Q: How can a small protein grip a surface that mixes exposed backbone, charged side chains and hydrophobic patches, when every polar group it buries must give up water? The target is a DUF6998 domain-containing protein, possibly just one domain of it, and the minibinder has 66 residues.

Target: MQKEQVVLQLPEVVNQLWTAQQALAKHYAQTQLKFTLDGRLVGDIAEALAFEYFDLVPPRKRTGGVDALTKSGKTVQVKASGLCNSGPAFTPGKGFSEYLLFFQIDFRVGRAKVLYNGPEAPIRALLPAEWKGTKVVPLQALHALAMKVAYSDALPFKGTQC

Starting binder: SPDVDFMPTDQQVAALSQLLENPNAGLTPEERRFGEYIEDKFRRDEKFTDAEYRRLRDLLRRALGQ

Predicted starting complex, target first:
Amino acid sequence: MQKEQVVLQLPEVVNQLWTAQQALAKHYAQTQLKFTLDGRLVGDIAEALAFEYFDLVPPRKRTGGVDALTKSGKTVQVKASGLCNSGPAFTPGKGFSEYLLFFQIDFRVGRAKVLYNGPEAPIRALLPAEWKGTKVVPLQALHALAMKVAYSDALPFKGTQC
Amino acid sequence: SPDVDFMPTDQQVAALSQLLENPNAGLTPEERRFGEYIEDKFRRDEKFTDAEYRRLRDLLRRALGQ
């Protein structure tokens, strides 16, 4: 039986941000600049969703690879993709966590999909044993692993799906 | 966050890493040295200057044809 993806509604303030970004891009359309909502903003939205919907807390001191903790102290890395359809990226030496939450945030419809919720180690194992720089795990490979995560190995979802 | 404007995304750095691994990417030796500097700085979680960030964006735009 196929595992259903968790889909979350973004807060209305995020929809307002998207509308403003569209207006900005239209105002400067002649520049061909995109004004993409990405980077720290997308990451912060994903971390906020993780805190809210997975009952996670921020660590007292941020360390590499640990963006959140469960109430029992298990470590969680939170990553996200915005309007670019990219998988999670990893850099050697930046650390890792016991769990990975990966969100795809779609500003156009005001929703976030949880594309991966489970142990991080199998995802990192898709990458070479050693590499330099930053590498992206392809979405197809991520999805294949997501479908194999047992319910008991996933972080509990504490919200209502859209 | 007071440093949001200066941090590259994971996707930007991944694109840079791919360019640095490709000998046919059309990067000058100076661009390769800059790219390696950026990779190392990102790995160390060091803050970027506005100039460093803009130069990275310009390099990616030129090298990726945008």
């Amino acid at each position: 039986m196929q595992k259903e993806q968790v889909v979350l509604q973004l807060p209305e303030v995020v929809n307002q941000l998207w509308t403003a970004q569209q207006a900005l891009a239209k105002h400067y359309a002649q520049t061909q600049l995109k004004f993409t909502l990405d980077g720290r903003l997308v990451g912060d939205i994903a971390e906020a969703l993780a805190f809210e919907y997975f009952d996670l807390v921020p660590p007292r001191k941020r360390t590499g690879g640990v963006d959140a903790l469960t109430k029992s102290g298990k470590t969680v890395q939170v990553k996200a993709s915005g309007l670019c359809n990219s998988g999670p990226a990893f850099t050697p030496g930046k650390g890792f966590s016991e769990y990975l939450l990966f969100f795809q945030i779609d500003f156009r419809v005001g929703r976030a999909k949880v594309l991966y919720n489970g142990p991080e180690a199998p995802i990192r194992a898709l990458l070479p044993a050693e590499w330099k720089g930053t590498k992206v795990v392809p979405l197809q490979a991520l999805h294949a692993l997501a479908m194999k995560v047992a319910y008991s190995d996933a972080l509990p979802f504490k919200g209502t799906q859209c | 966050s007071p440093d949001v404007d200066f941090m590259p995304t994971d996707q930007q750095v991944a694109a840079l890493s791919q360019l640095l691994e490709n000998p046919n990417a059309g990067l000058t030796p100076e661009e390769r040295r800059f790219g390696e500097y950026i990779e190392d700085k990102f790995r160390r979680d060091e803050k970027f200057t506005d100039a460093e960030y803009r130069r990275l964006r310009d390099l990616l735009r030129r090298a990726l044809g945008q």

A: It has to match both shape and chemistry. Every structure and effect on binding here comes from a model's assessment of the interface, not from measurement. Each design edits the best binder so far, called the reference.

Q: What does S1E do?

A: Binder Ser1 is in the opening loop, with no assignable contacts because the starting binder cannot be placed reliably. The edit is predicted to be neutral. Placement stays uncertain, and the reference stands.

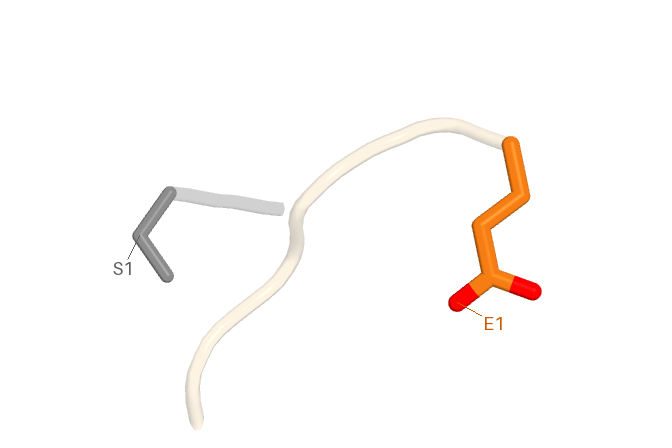
S1E, with the old binder overlaid on the new pose, shows the old side chain in gray and the new in orange, with no target residue (otherwise blue) near enough to draw. Each close-up shows one of several predicted models, with close polar atoms joined by dashes; some don't hold up in repeat predictions, and the text doesn't count them.

Q: And A14S?

A: Binder Ala14, in helix 1, also has no known partner. This design ranks lower and is dropped. It still lacks a dependable pose, so contacts cannot explain why, though serine may weaken the helix.

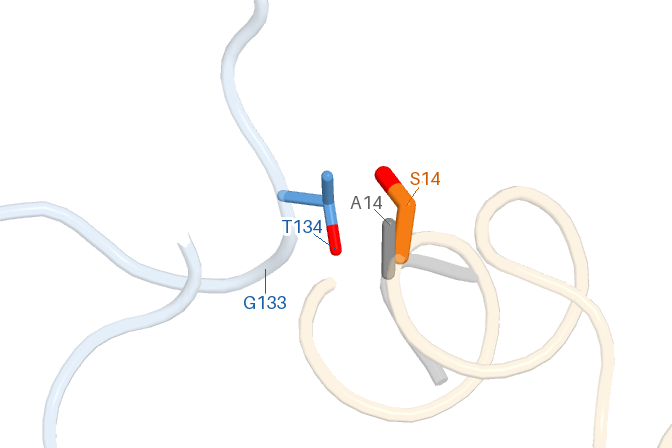
A14S near target Gly133 and Thr134, with the old binder overlaid on the new pose.

Q: What about P8S?

A: Binder Pro8 sits in the loop just before helix 1, its contacts likewise unknown. The predicted effect is strongly positive, and this becomes the reference. A defined pose emerges, with Ser8 hydrogen-bonding to the backbone of target Ala80. Proline cannot donate a hydrogen bond, so serine probably supplies a missing anchor, and may also free the loop to fit.

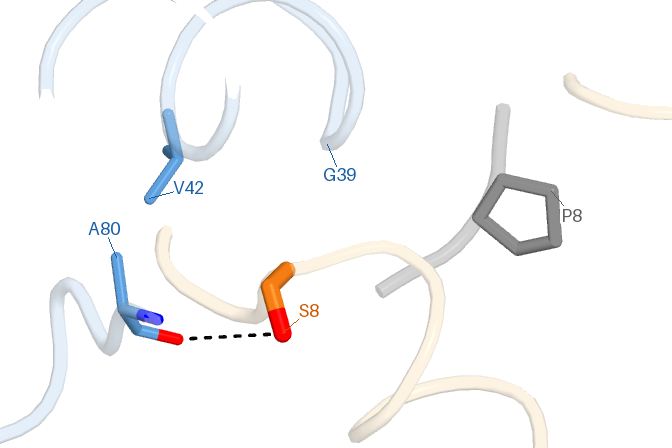
P8S beside target Gly39, Val42 and Ala80, with the old binder overlaid on the new pose.

Q: How does V13M+F42N fare?

A: In helix 1, binder Val13 rests against target Thr134. In helix 2, Phe42 lies against target Lys94 and bonds to it through the binder backbone. The pair ranks higher and is carried forward. Met13 keeps the same partner, while Asn42 hydrogen-bonds to target Thr91, Lys94 and Thr134. Binder Asp45 also meets that lysine, though Ser17 loses its packing. An amide plausibly suits this polar patch, but neither edit can be credited alone.

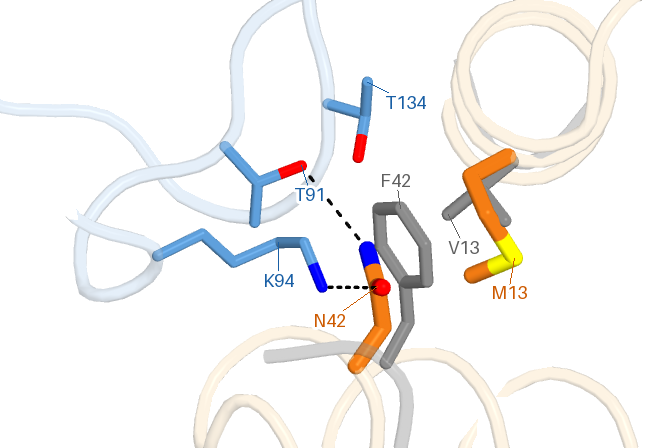
V13M+F42N with target Thr91, Lys94 and Thr134.

Q: What happens with N42H?

A: Binder Asn42 has those three hydrogen-bond partners. Replacing it is predicted to be deleterious, so asparagine stays. His42 touches target Thr91 and Lys94 but bonds only to Thr91. Binder Ser17 regains its packing as Asp45 loses its own. The ring probably cannot reproduce the amide's bonding geometry.

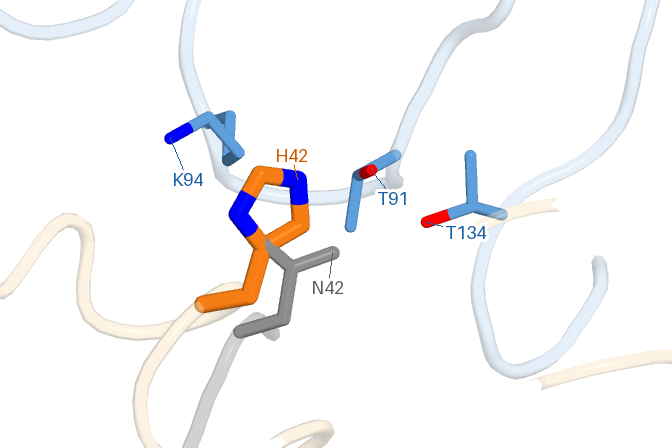
N42H with target Thr91, Lys94 and Thr134.

Q: And D3G+D5E, in the opening loop?

A: Binder Asp3 grazes target Leu83, and Asp5 leans on target Thr36. The ranking hardly moves, and the pair is not kept. Both new residues retain those contacts, although binder Phe6 loses some packing and Gln11 a hydrogen bond. The loop seems to tolerate some rearrangement.

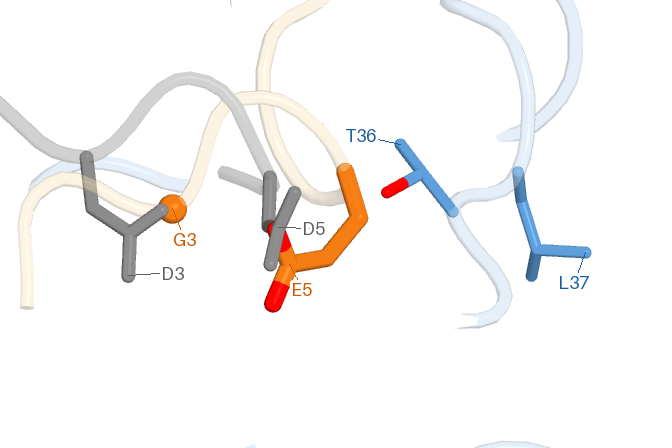
D3G+D5E near target Thr36 and Leu37.

Q: What comes of Q11D?

A: Binder Gln11, in helix 1, hydrogen-bonds to target Ser81 and Ser86. The edit is predicted to be beneficial and joins the reference. Asp11 gives up target Ser86 but keeps Ser81, touches Leu83 and bonds to the Gly82 backbone. Binder Asp10 and Ser17 gain packing, while Pro2 and Phe6 lose some contacts. A short carboxylate is well suited to accepting a backbone hydrogen bond, which may seat the helix better.

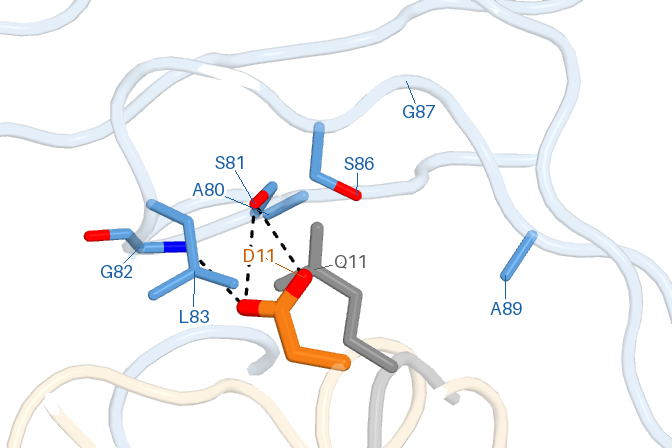
Q11D among target Ser81, Gly82, Leu83 and Ser86.

Q: What about D10V+N42H?

A: Binder Asp10, in helix 1, forms a salt bridge with target Lys79 and touches Ala89. Binder Asn42 holds its polar network. This design ranks far lower and is discarded. No reliable pose remains. Histidine is already unfavorable in an earlier design, and losing the salt bridge may compound that, but D10V is not seen alone.

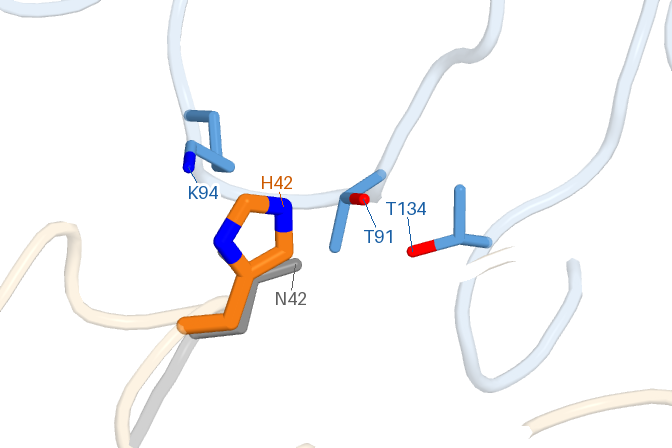
N42H near target Thr91, Lys94 and Thr134, with the variant overlaid on the earlier pose.

Q: How about Q12N?

A: Binder Gln12, in helix 1, only brushes target Gly39. The predicted effect is neutral, leaving the reference unchanged. Asn12 has no persistent partner, which suggests a peripheral position. Binder Tyr53 and Arg57 gain bonds to the target backbone, without evident benefit.

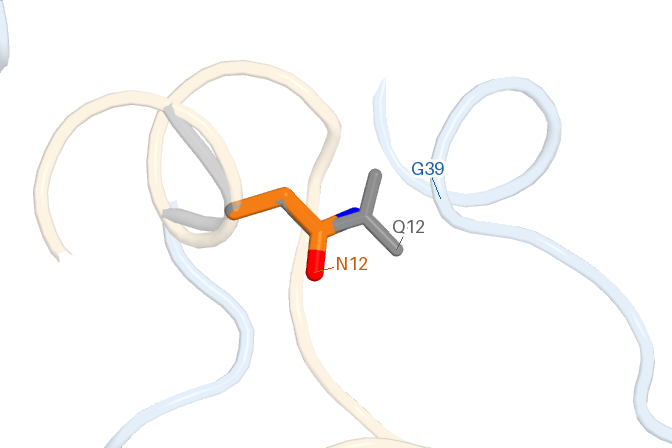
Q12N beside target Gly39.

Q: What does F6L do?

A: Binder Phe6, in the opening loop, nestles among target Trp18, Gly82, Phe107 and Arg108. The design ranks about level and is not adopted. Leu6 touches only target Trp18, so the contacts do not explain why so little changes.

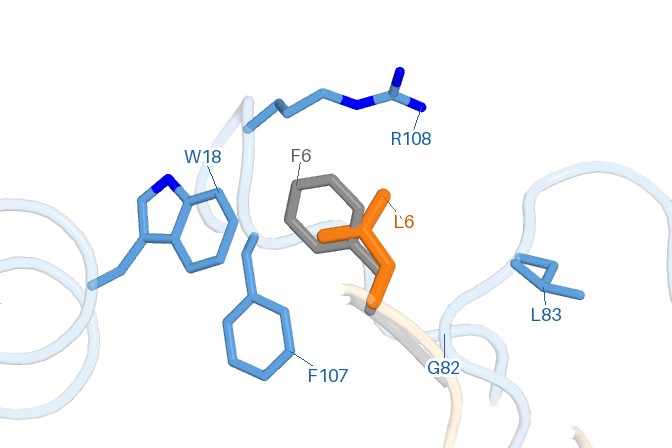
F6L with target Trp18, Gly82, Phe107 and Arg108.

Q: And F6Y?

A: Binder Phe6 starts from the same pocket. This edit is also predicted to be neutral, and phenylalanine stays. Tyr6 keeps target Trp18, Phe107 and Arg108. All three side chains reach Trp18, so hydrophobic contact there may be enough.

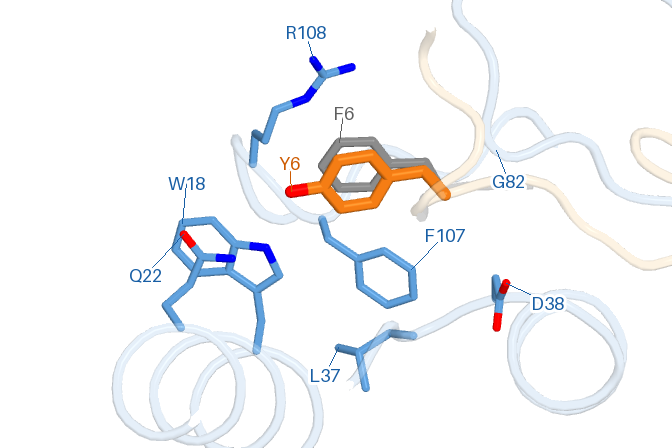
F6Y with target Trp18, Phe107, Arg108 and their neighbors.

Q: What happens with D5S?

A: Binder Asp5 now both touches and hydrogen-bonds to target Thr36. The ranking is essentially unchanged, so the reference holds. Ser5 scarcely reaches that threonine, while binder Pro2, Asn42 and Arg43 gain packing. Either the bond matters little or those gains offset it.

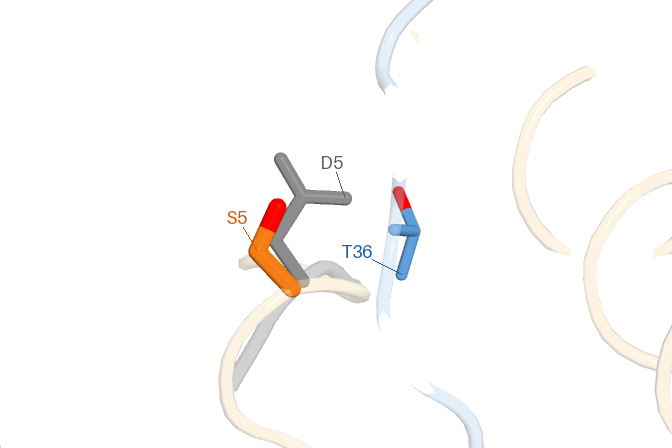
D5S beside target Thr36.

Q: And D5L?

A: The same contact between binder Asp5 and target Thr36 is at stake. The predicted effect is neutral, and the edit is left out. Leu5 lies against target Trp18 and Thr36, with the same gains elsewhere. Position 5 appears to accept quite different chemistries.

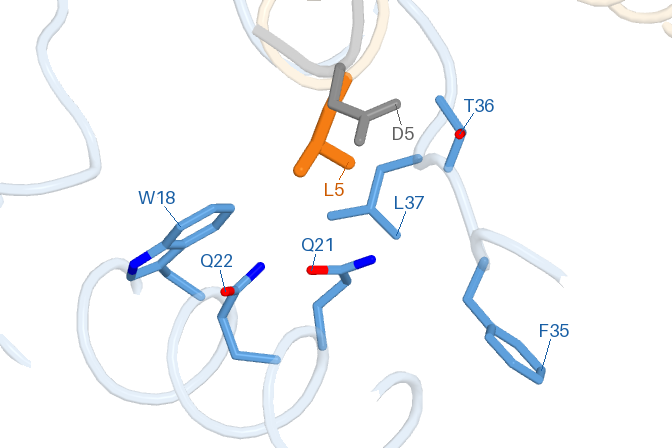
D5L with target Trp18, Thr36 and nearby residues.

Q: What about S8H?

A: Binder Ser8 sits against target Val42 and bonds to the Ala80 backbone. The edit is predicted to be strongly deleterious, so serine stays. His8 touches target Val42, Gly43 and Ala80, but the hydrogen bond is gone. As with proline, the likely problem is the absence of a small, well-aimed hydroxyl, which extra bulk cannot replace.

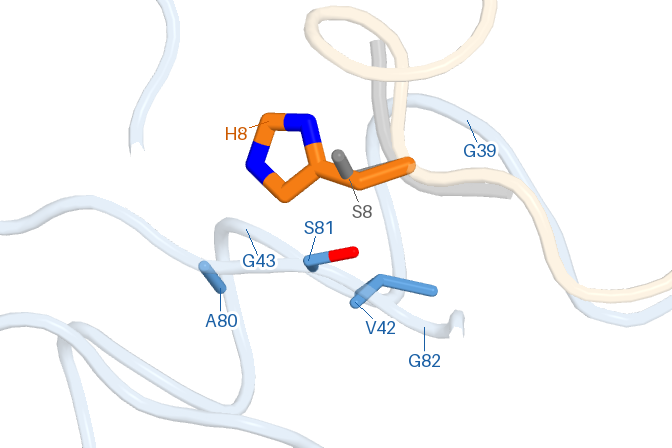
S8H among target Val42, Gly43 and Ala80.

Q: How does F6E+S8P fare?

A: Binder Phe6 occupies the pocket by target Trp18, and binder Ser8 holds the target Ala80 backbone. The predicted effect is strongly negative, and the pair is rejected. The binder can no longer be placed with confidence. Restoring proline probably removes the anchor, and a charge beside aromatic rings may add a penalty, but their shares cannot be separated.

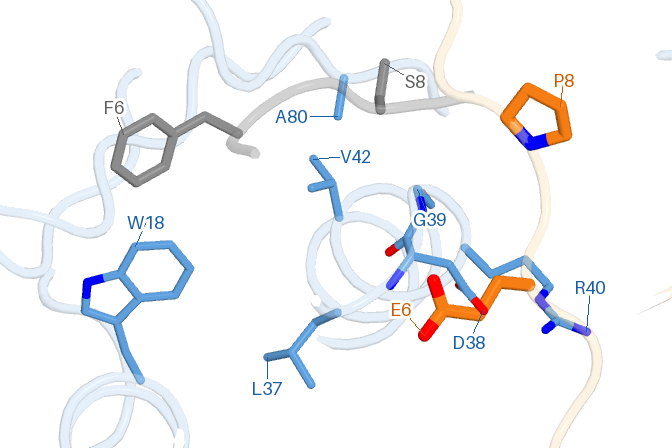
F6E+S8P near target Trp18, Val42 and Ala80, with the variant overlaid on the earlier pose.

Q: And T9G?

A: Binder Thr9, at the start of helix 1, bonds backbone to backbone with target Gly39. The design ranks alongside the reference and does not replace it. Gly9 keeps the bond, presumably because it needs no side chain.

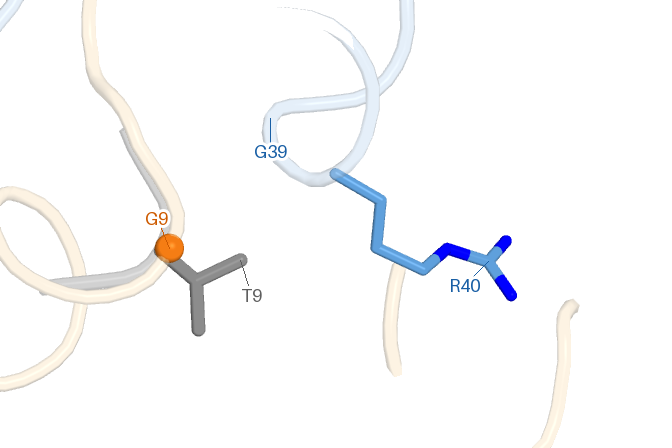
T9G beside target Gly39 and Arg40.

Q: Which design is best overall?

A: The one carrying P8S+Q11D+V13M+F42N. It ranks far above the start and has a confidently predicted interface.

Final binder: SPDVDFMSTDDQMAALSQLLENPNAGLTPEERRFGEYIEDKNRRDEKFTDAEYRRLRDLLRRALGQ

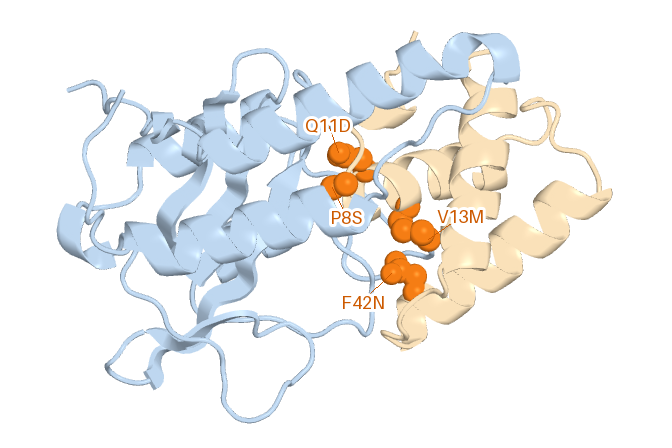
The whole final complex, with the target pale blue, the binder pale orange and the side chains from P8S+Q11D+V13M+F42N as orange spheres.

Q: So what does this target want from a binder?

A: The predictions favor compact polar side chains in precise places: serine at binder position 8 for the target Ala80 backbone, aspartate at 11 for target Ser81 and Gly82, and asparagine at 42 for target Thr91, Lys94 and Thr134. Position 6 accepts an aromatic residue or leucine against target Trp18.

Binder Asp10 pairs with target Lys79, and binder Met13 covers target Thr134, though neither contribution is isolated. Salt bridges from binder Asp3, Asp45 and Asp50 to target Arg108, Lys94 and Arg40, respectively, add to the modelled interface. Binder positions 1, 3, 5, 9 and 12 tolerate the edits tried.

The predictions argue against proline or histidine at 8 and histidine at 42. Less certainly, they also disfavor serine at 14, valine at 10 and glutamate at 6. At positions 8 and 42, they favor keeping the hydrogen bonds over adding bulk.